Mutating an antibody against ribosomal protein L29

The target is bacterial 50S ribosomal protein L29: MTERKIIYEENPEDVETLEDLAAKFEAKIEILLQQIQRAPTVKLKDEAIQQISRLRKKLRERLKQFGN

The starting antibody Fv, with its heavy and light chains each numbered sequentially: VH: EVQLVESGGGLVQPKGSLKLSCAASGFTFSSYNMNWVRQAPGKGLEWVARIEYKSLNYATYYADSVKDRFTISRDDSQSMLYLQMNNLKTEDTAMYYCVREREPQRKWEYGFVLEYWGQGTLVTVSA VL: DIQMTQSTSSLSASLGDRVTISCRASQDTGDEVNWYQQKPDGTVKVLIYYTDELASGVPSRFSGSGSGTDYSLTISNLEQEDIATYFCQQAYNLFVTFGGGTKLEIK

This is the structural model for those sequences.
């Protein structure tokens, strides 16, 4: 199974707080939501939605680590 | 307190048309994406159509089984959701549910969560 | 198209039992799986969203788990009110799809 390229990287050294991490992910997700709105095809909308899902999964995993 | 009340179901012949309505109350209707989901007798749930709210330009999406025959629409001033069903087939016989999506608490919670469901309205397509 | 398969269509258990309902996706869904309960009178409500997040007002005896293509709903300490049909649903793309449902009955 081919690993999808990740446009967004997590870099712990660049994140000072849990809220800084969440804000960075929110900014990326907002851009993707706008891309969904402007996408000319269902395929491009689906690709953006799947990128949001991957970012959301990463953020949730990171939030669980900080909350524990 | 959230209420979704469907109406407009009934008996119709094949190739006929029917328009379903859903009256929403107890929440700010214009802030939510809305869906229709149906269930044929003795069968599982099938998503039918989705209409997004104003900030997402009222974009619409349809299941392949109903595309080009059904039209989802909304009237935010009256808090109403609609489903225009044309060229009906016996396979369209089902209970039709009006469904409100969850509003994300945080932006990263974007997803298609079908949070509140109406009681449904029955559509029977029979010769 | 992402197909969701609930291989068990009907399940019978006793009050107090622990029950696990399975759901398999035809491809990775990124943990974007929700669970719904449909009571015998037809009413439907969401139980679990995003694999393991309990919806408001849902008893803690309900829980969800999974990743990739394999997901499950667990009901601990089964009660009479849990008689229902349970559906999984993927939310990984624009086209919502449901599993076929698992009808739970109490012996």
């Amino acid at each position: 199974m081919t690993e999808r390229k990740i446009i967004y990287e997590e870099n712990p050294e660049d994140v000072e707080t849990l809220e800084d991490l969440a804000a960075k992910f929110e900014a990326k997700i907002e851009i993707l939501l706008q891309q969904i709105q402007r996408a000319p095809t269902v395929k491009l909308k689906d690709e953006a939605i799947q990128q949001i899902s991957r970012l959301r999964k990463k953020l949730r995993e990171r939030l669980k680590q900080f909350g524990n | 307190e959230v209420q979704l009340v469907e109406s407009g179901g009934g008996l119709v012949q094949p190739k006929g048309s029917l328009k379903l309505s859903c009256a929403a109350s107890g929440f700010t209707f214009s802030s939510y994406n809305m869906n229709w989901v149906r269930q044929a007798p003795g069968k599982g749930l099938e998503w039918v159509a989705r209409i997004e709210y104003k900030s997402l330009n009222y974009a619409t999406y349809y299941a392949d089984s109903v595309k080009d025959r059904f039209t989802i629409s909304r009237d935010d001033s009256q808090s109403m959701l609609y489903l225009q069903m044309n060229n009906l087939k016996t396979e369209d016989t089902a209970m039709y549910y009006c469904v409100r999506e969850r509003e994300p608490q945080r932006k990263w919670e974007y997803g298609f969560v079908l949070e509140y469901w109406g009681q449904g309205t029955l559509v029977t397509v029979s010769a | 198209d992402i197909q969701m398969t609930q291989s068990t269509s009907s399940l019978s258990a006793s009050l107090g039992d622990r029950v696990t309902i399975s759901c398999r996706a035809s491809q990775d869904t990124g943990d974007e799986v929700n669970w719904y309960q449909q009571k015998p009178d037809g009413t439907v409500k969401v139980l679990i969203y995003y694999t393991d997040e309990l919806a408001s007002g849902v008893p803690s005896r309900f829980s969800g788990s999974g990743s990739g293509t394999d997901y499950s709903l667990t009901i601990s300490n089964l009660e009479q009110e849990d008689i229902a049909t349970y559906f999984c649903q993927q939310a990984y793309n624009l086209f919502v799809t449901f599993g076929g449902g698992t009808k739970l009955e109490i012996k």

All structures and outcomes here come from computational prediction and scoring, and none has been confirmed by experiment.

Q: Heavy Gly111, in CDR-H3, only grazes the target's Arg56. What happens with histidine in its place?

A: Predicted affinity is about the same, and the starting design remains the reference, the best design so far. The mutant cannot be placed reliably on the target, so what the histidine touches is unknown.

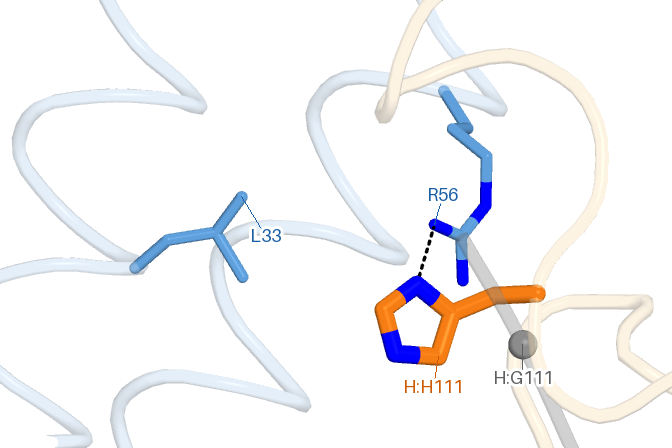
Histidine in place of heavy Gly111 near Leu33 and Arg56, with the old residue in gray, the new in orange and target residues in blue. Here and below, any dashes link polar atoms that lie close in one sampled model; some don't hold up in repeat predictions, and the text doesn't count them.

Q: Light Tyr92, in CDR-L3, rests against the target's Gln50 and Ser53. How does glutamine do there?

A: The score hardly moves, and the tyrosine stays. This mutant's pose is uncertain, so we cannot tell whether glutamine takes over the ring's contacts.

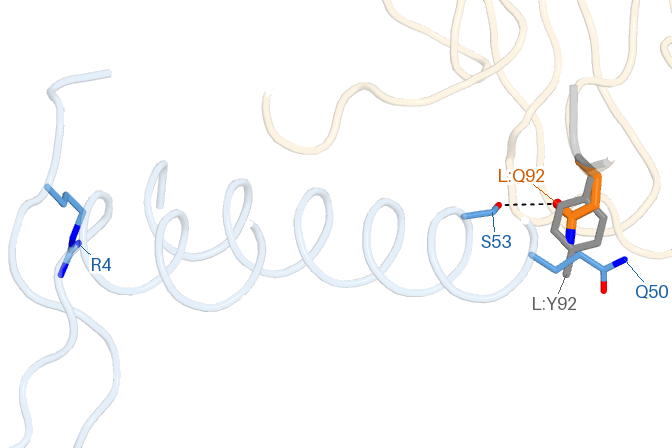
Glutamine in place of light Tyr92, with target Arg4, Gln50 and Ser53.

Q: Light Asp31, in CDR-L1, lies against the target's Lys57 and forms a salt bridge with it. What about phenylalanine in place of Asp31?

A: The mutation is expected to enhance affinity, and this mutant becomes the reference. The ring lies against both Lys57 and Arg60 of the target, while light Tyr50 gains a hydrogen bond to the backbone of target Arg56. Lysine and arginine have long hydrocarbon stems beneath their charges, and covering these may be worth more than an exposed salt bridge.

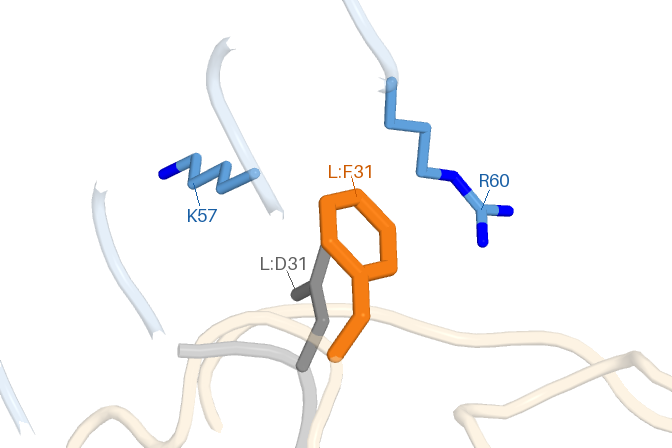
Phenylalanine in place of light Asp31, with target Lys57 and Arg60.

Q: Next door, light Gly30 has no consistent contact with the target. What does serine in its place do?

A: Predicted affinity increases, and Ser30 joins Phe31 in the reference. The serine nestles against target Ser53 and Lys57, plausibly filling space that glycine leaves empty. The heavy chain shifts too: Trp108 reaches target Phe25 and Asn57 hydrogen-bonds to the backbone of target Gln37, while Tyr110 leaves target Leu33.

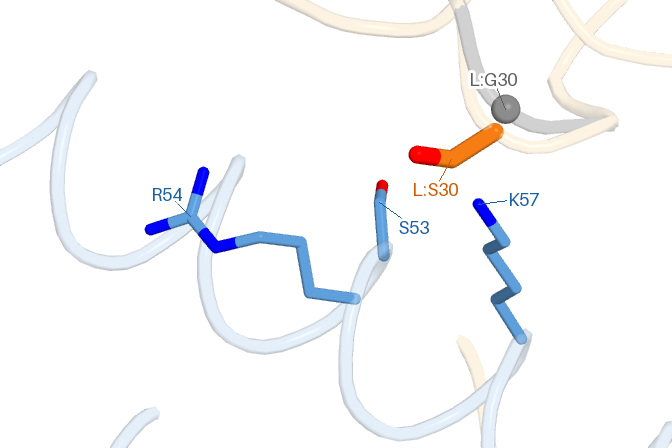
Serine in place of light Gly30, with target Ser53, Arg54 and Lys57.

Q: Light Phe31 covers the target's Lys57 and Arg60. With Ser30 beside it, how does aspartate in place of Phe31 fare?

A: This mutant is inferior by the score, so phenylalanine stays. The salt bridge to Lys57 returns, but the contact with Arg60 goes, and heavy Trp108 loses touch with target Ala22 and Phe25. The ring's broader coverage seems to matter more than the charge pair.

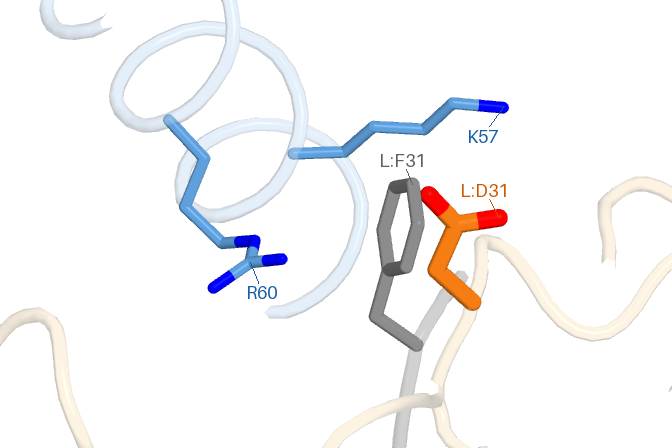
Aspartate in place of light Phe31, with target Lys57 and Arg60.

Q: Heavy Glu52, in CDR-H2, makes a salt bridge with the target's Lys45 in the reference. What if aspartate takes its place?

A: Predicted affinity decreases, and the glutamate is kept. Aspartate makes no lasting contact with the target, and heavy Trp108 again comes away from target Phe25. The charge is the same, but a side chain one carbon shorter probably cannot reach the lysine.

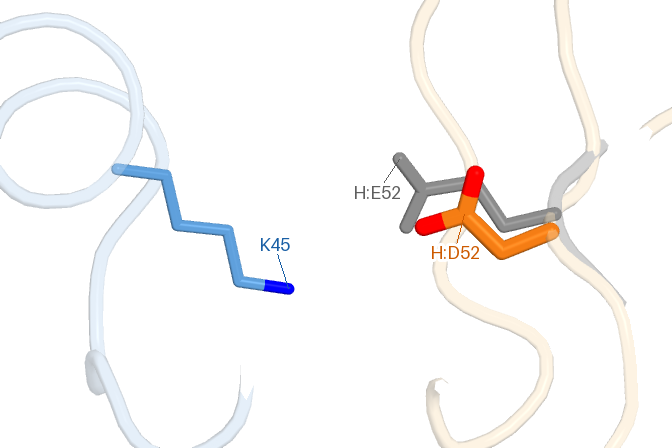
Aspartate in place of heavy Glu52, with target Lys45.

Q: Light Asn93, in CDR-L3, only brushes the target's Asp46 and Gln50. What comes of serine in place of Asn93?

A: Predicted affinity increases sharply, and the reference now carries light Ser30, Phe31 and Ser93. The serine hydrogen-bonds to Asp46, suggesting that its short hydroxyl side chain meets the carboxylate at a better distance than the amide does.

Wider changes may contribute. Light Tyr92 gains contact with target Arg54, heavy Lys107 with target Leu33 and heavy Trp108 with target Arg56, while CDR-H2 gives up contacts with target Gln37.

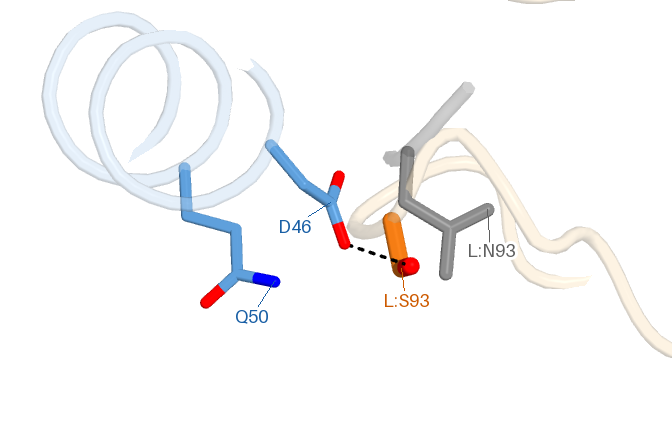
Serine in place of light Asn93, with target Asp46 and Gln50.

Q: Heavy Tyr110, in CDR-H3, sits against the target's Ile36 and Ile49. How does leucine in its place compare?

A: The two are about level by the score, and the reference is unchanged. Leucine keeps Ile49 and trades Ile36 for target Ile52. This patch apparently accepts either an aromatic or an aliphatic side chain.

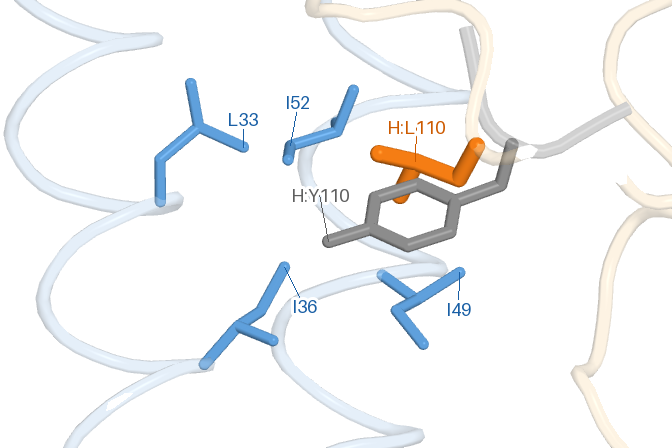
Leucine in place of heavy Tyr110, with target Leu33, Ile36, Ile49 and Ile52.

Q: In the current reference, heavy Glu52 makes only glancing contact with the target's Lys45. What is the effect of serine in place of Glu52?

A: The mutation is expected to reduce affinity and is not kept. Serine stays clear of the target. Heavy Tyr61 loses its hydrogen bond to Lys45, and heavy Trp108 shifts from target Phe25 toward Glu26. Since aspartate also falls short, glutamate's length may help organize this edge of the interface, though its faint direct contact explains little.

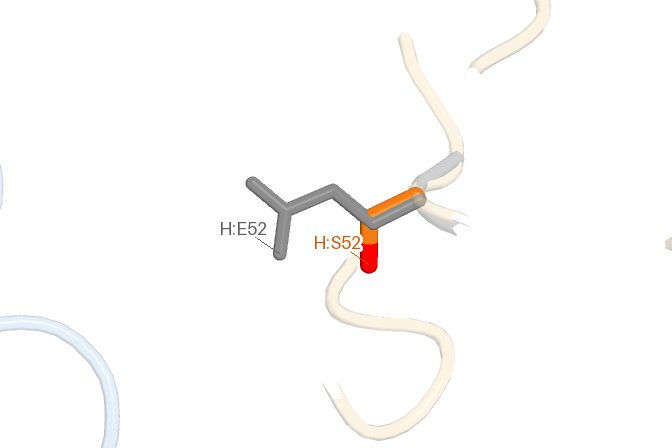
Serine in place of heavy Glu52, with the old binder laid onto the new pose and no target residue near enough to draw.

Q: What about glutamate in place of light Phe31, the ring that lies against the target's Lys57 and Arg60?

A: Predicted affinity decreases steeply, and Phe31 stays. Glutamate touches Lys57 and forms a salt bridge with Arg60, but it also comes close to the target's negatively charged Glu61. That repulsion, added to the loss of the ring, is a likely cause. Heavy Trp108 also slips off target Phe25.

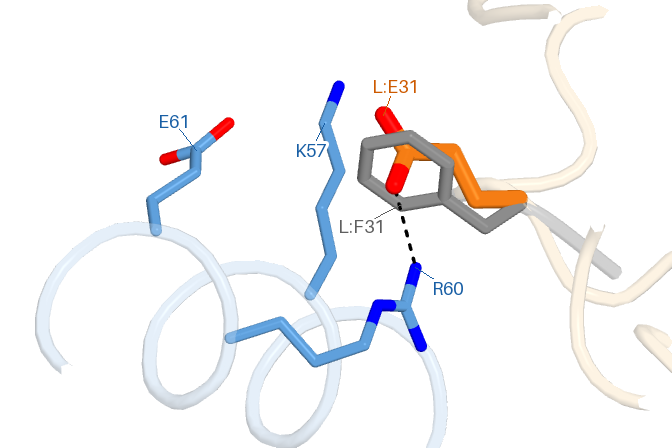
Glutamate in place of light Phe31, with target Lys57, Arg60 and Glu61.

Q: Light Ser93 hydrogen-bonds to the target's Asp46. How does tyrosine in its place fare?

A: This mutant is far inferior by the score and is set aside. Its pose is too uncertain to read contacts from. Tyrosine also has a hydroxyl, but at the end of a bulky ring, and serine's advantage over both it and asparagine suggests a preference for something small.

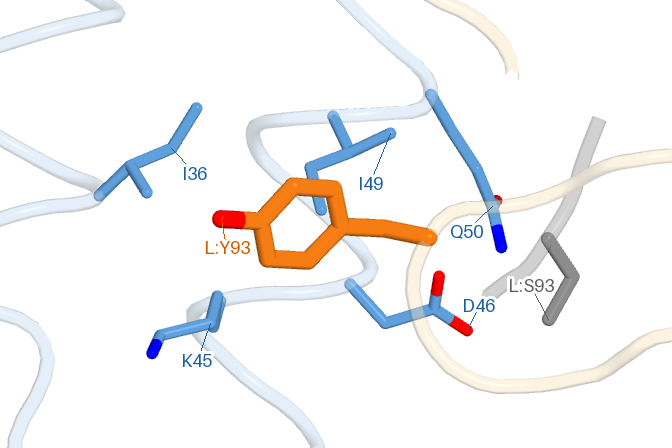
Tyrosine in place of light Ser93, laid onto the reference's pose, with target Ile36, Lys45, Asp46, Ile49 and Gln50.

Q: Light Leu94, in CDR-L3, touches the target's Val42 and Asp46, with a backbone hydrogen bond to the latter. What happens with phenylalanine in place of Leu94?

A: The mutation is expected to reduce affinity greatly, so leucine remains. Phenylalanine keeps those contacts and adds target Ile49, so the local picture does not explain the drop. Farther away, heavy Trp108 loses contact with target Phe25, Ile29 and Arg56. The larger ring may nudge the antibody into a poorer overall fit.

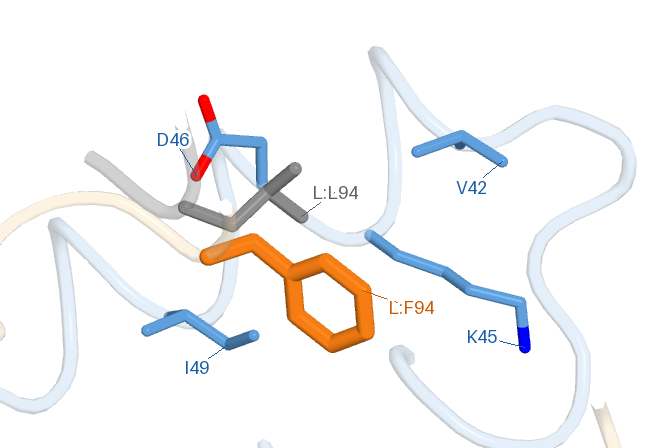
Phenylalanine in place of light Leu94, with target Val42, Lys45, Asp46 and Ile49.

Q: Heavy Trp108, in CDR-H3, spreads across the target's Phe25, Ile29, Leu33, Ile52 and Arg56. What does proline in its place do?

A: Predicted affinity decreases by a wide margin, and the tryptophan is retained. No dependable pose emerges for the mutant. Proline is much too small to cover the same largely hydrophobic surface, and it restricts the backbone, so lost burial and a reshaped loop are both plausible causes.

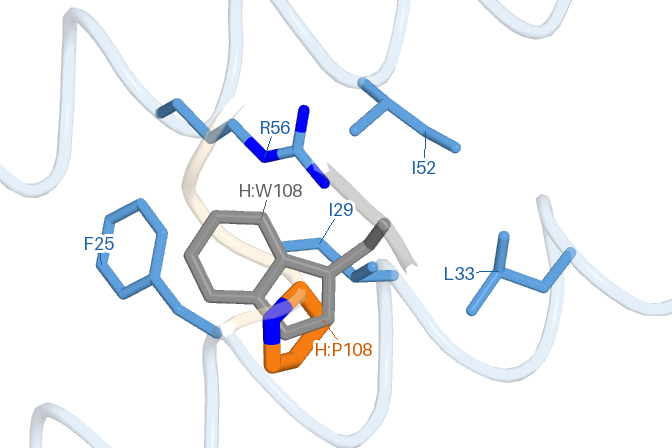
Proline in place of heavy Trp108, with target Phe25, Ile29, Leu33, Ile52 and Arg56.

Q: Light Phe31 still rests on the target's Lys57 and Arg60. How does aspartate in its place do now that light Ser93 is present?

A: It is again inferior by the score, and the reference holds. Aspartate pairs with Lys57 but leaves Arg60 uncovered. Heavy Glu109 loses its salt bridge to target Arg56, and heavy Trp108 loses target Phe25. The preference for the ring appears to persist across these backgrounds.

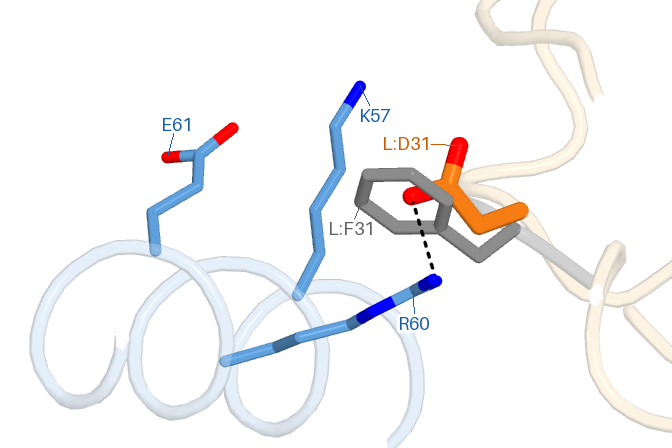
Aspartate in place of light Phe31, with target Lys57, Arg60 and Glu61.

Q: Light Leu94 sits against the target's Val42 and Asp46. What is the result of arginine in its place?

A: Predicted affinity decreases heavily, and the mutation is dropped. Arginine could in principle pair with Asp46, but the modelled pose is too doubtful to show it. As phenylalanine also scores poorly, this site probably prefers a hydrophobic side chain of about leucine's size.

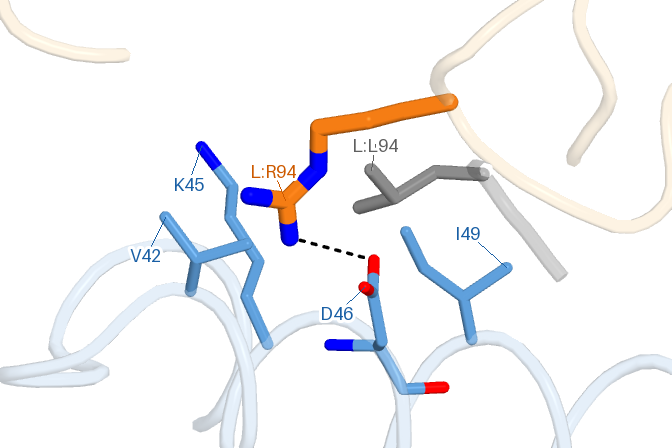
Arginine in place of light Leu94, with target Val42, Lys45, Asp46 and Ile49.

Q: Light Asp28, in CDR-L1, forms a salt bridge with the target's Lys57. What changes with serine in place of Asp28?

A: Predicted affinity is essentially unchanged, and the reference stands. Serine makes no regular contact with the target, so this salt bridge seems to add little, perhaps because water competes for both charges.

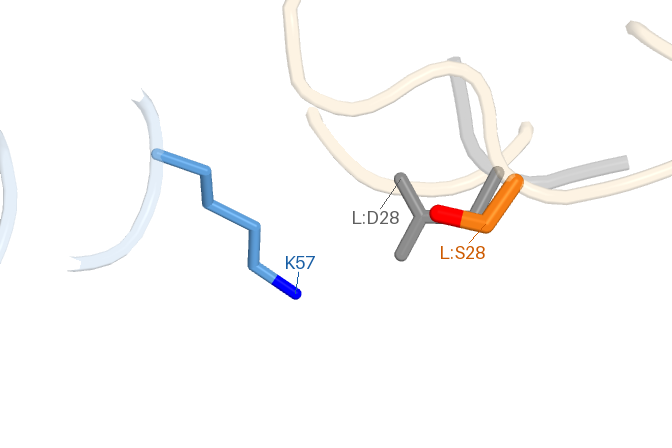
Serine in place of light Asp28, with target Lys57.

The best design overall has serine in place of Gly30, phenylalanine in place of Asp31 and serine in place of Asn93, all in the light chain. It is far superior to the start by the score, and its interface is predicted with confidence.

Its sequence is: VH: EVQLVESGGGLVQPKGSLKLSCAASGFTFSSYNMNWVRQAPGKGLEWVARIEYKSLNYATYYADSVKDRFTISRDDSQSMLYLQMNNLKTEDTAMYYCVREREPQRKWEYGFVLEYWGQGTLVTVSA VL: DIQMTQSTSSLSASLGDRVTISCRASQDTSFEVNWYQQKPDGTVKVLIYYTDELASGVPSRFSGSGSGTDYSLTISNLEQEDIATYFCQQAYSLFVTFGGGTKLEIK

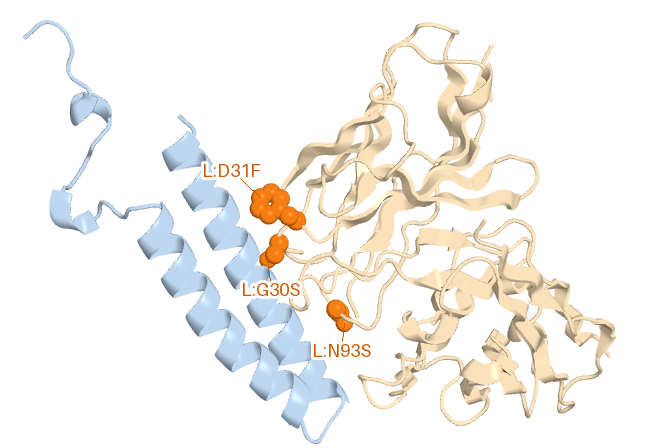
The final complex, with the target in pale blue, the antibody in pale orange and the side chains that differ from the start as orange spheres.

So what does this helical target want from a binder? The predictions favor a large aromatic side chain at heavy 108, covering target Phe25, Ile29, Leu33 and Ile52. Beside it, heavy 110 can be tyrosine or leucine against target Ile49. At the target's Val42 and Asp46, they favor leucine at light 94 and a small hydrogen-bond donor at light 93.

Along the target's basic stretch, the predictions favor serine at light 30 and phenylalanine at light 31, lying against Lys57 and Arg60. Salt bridges from heavy Glu109 and light Glu32 to target Arg56, and from light Asp52 to target Arg60, are present in the final model, though no mutant tests them directly.

The changes to avoid, by these predictions, are an acid at light 31, a shorter side chain at heavy 52, proline at heavy 108, and extra bulk at light 93 or 94. A nearby opposite charge does not ensure higher predicted affinity on this surface, where the favored side chains seem to be those whose size and shape fit the site.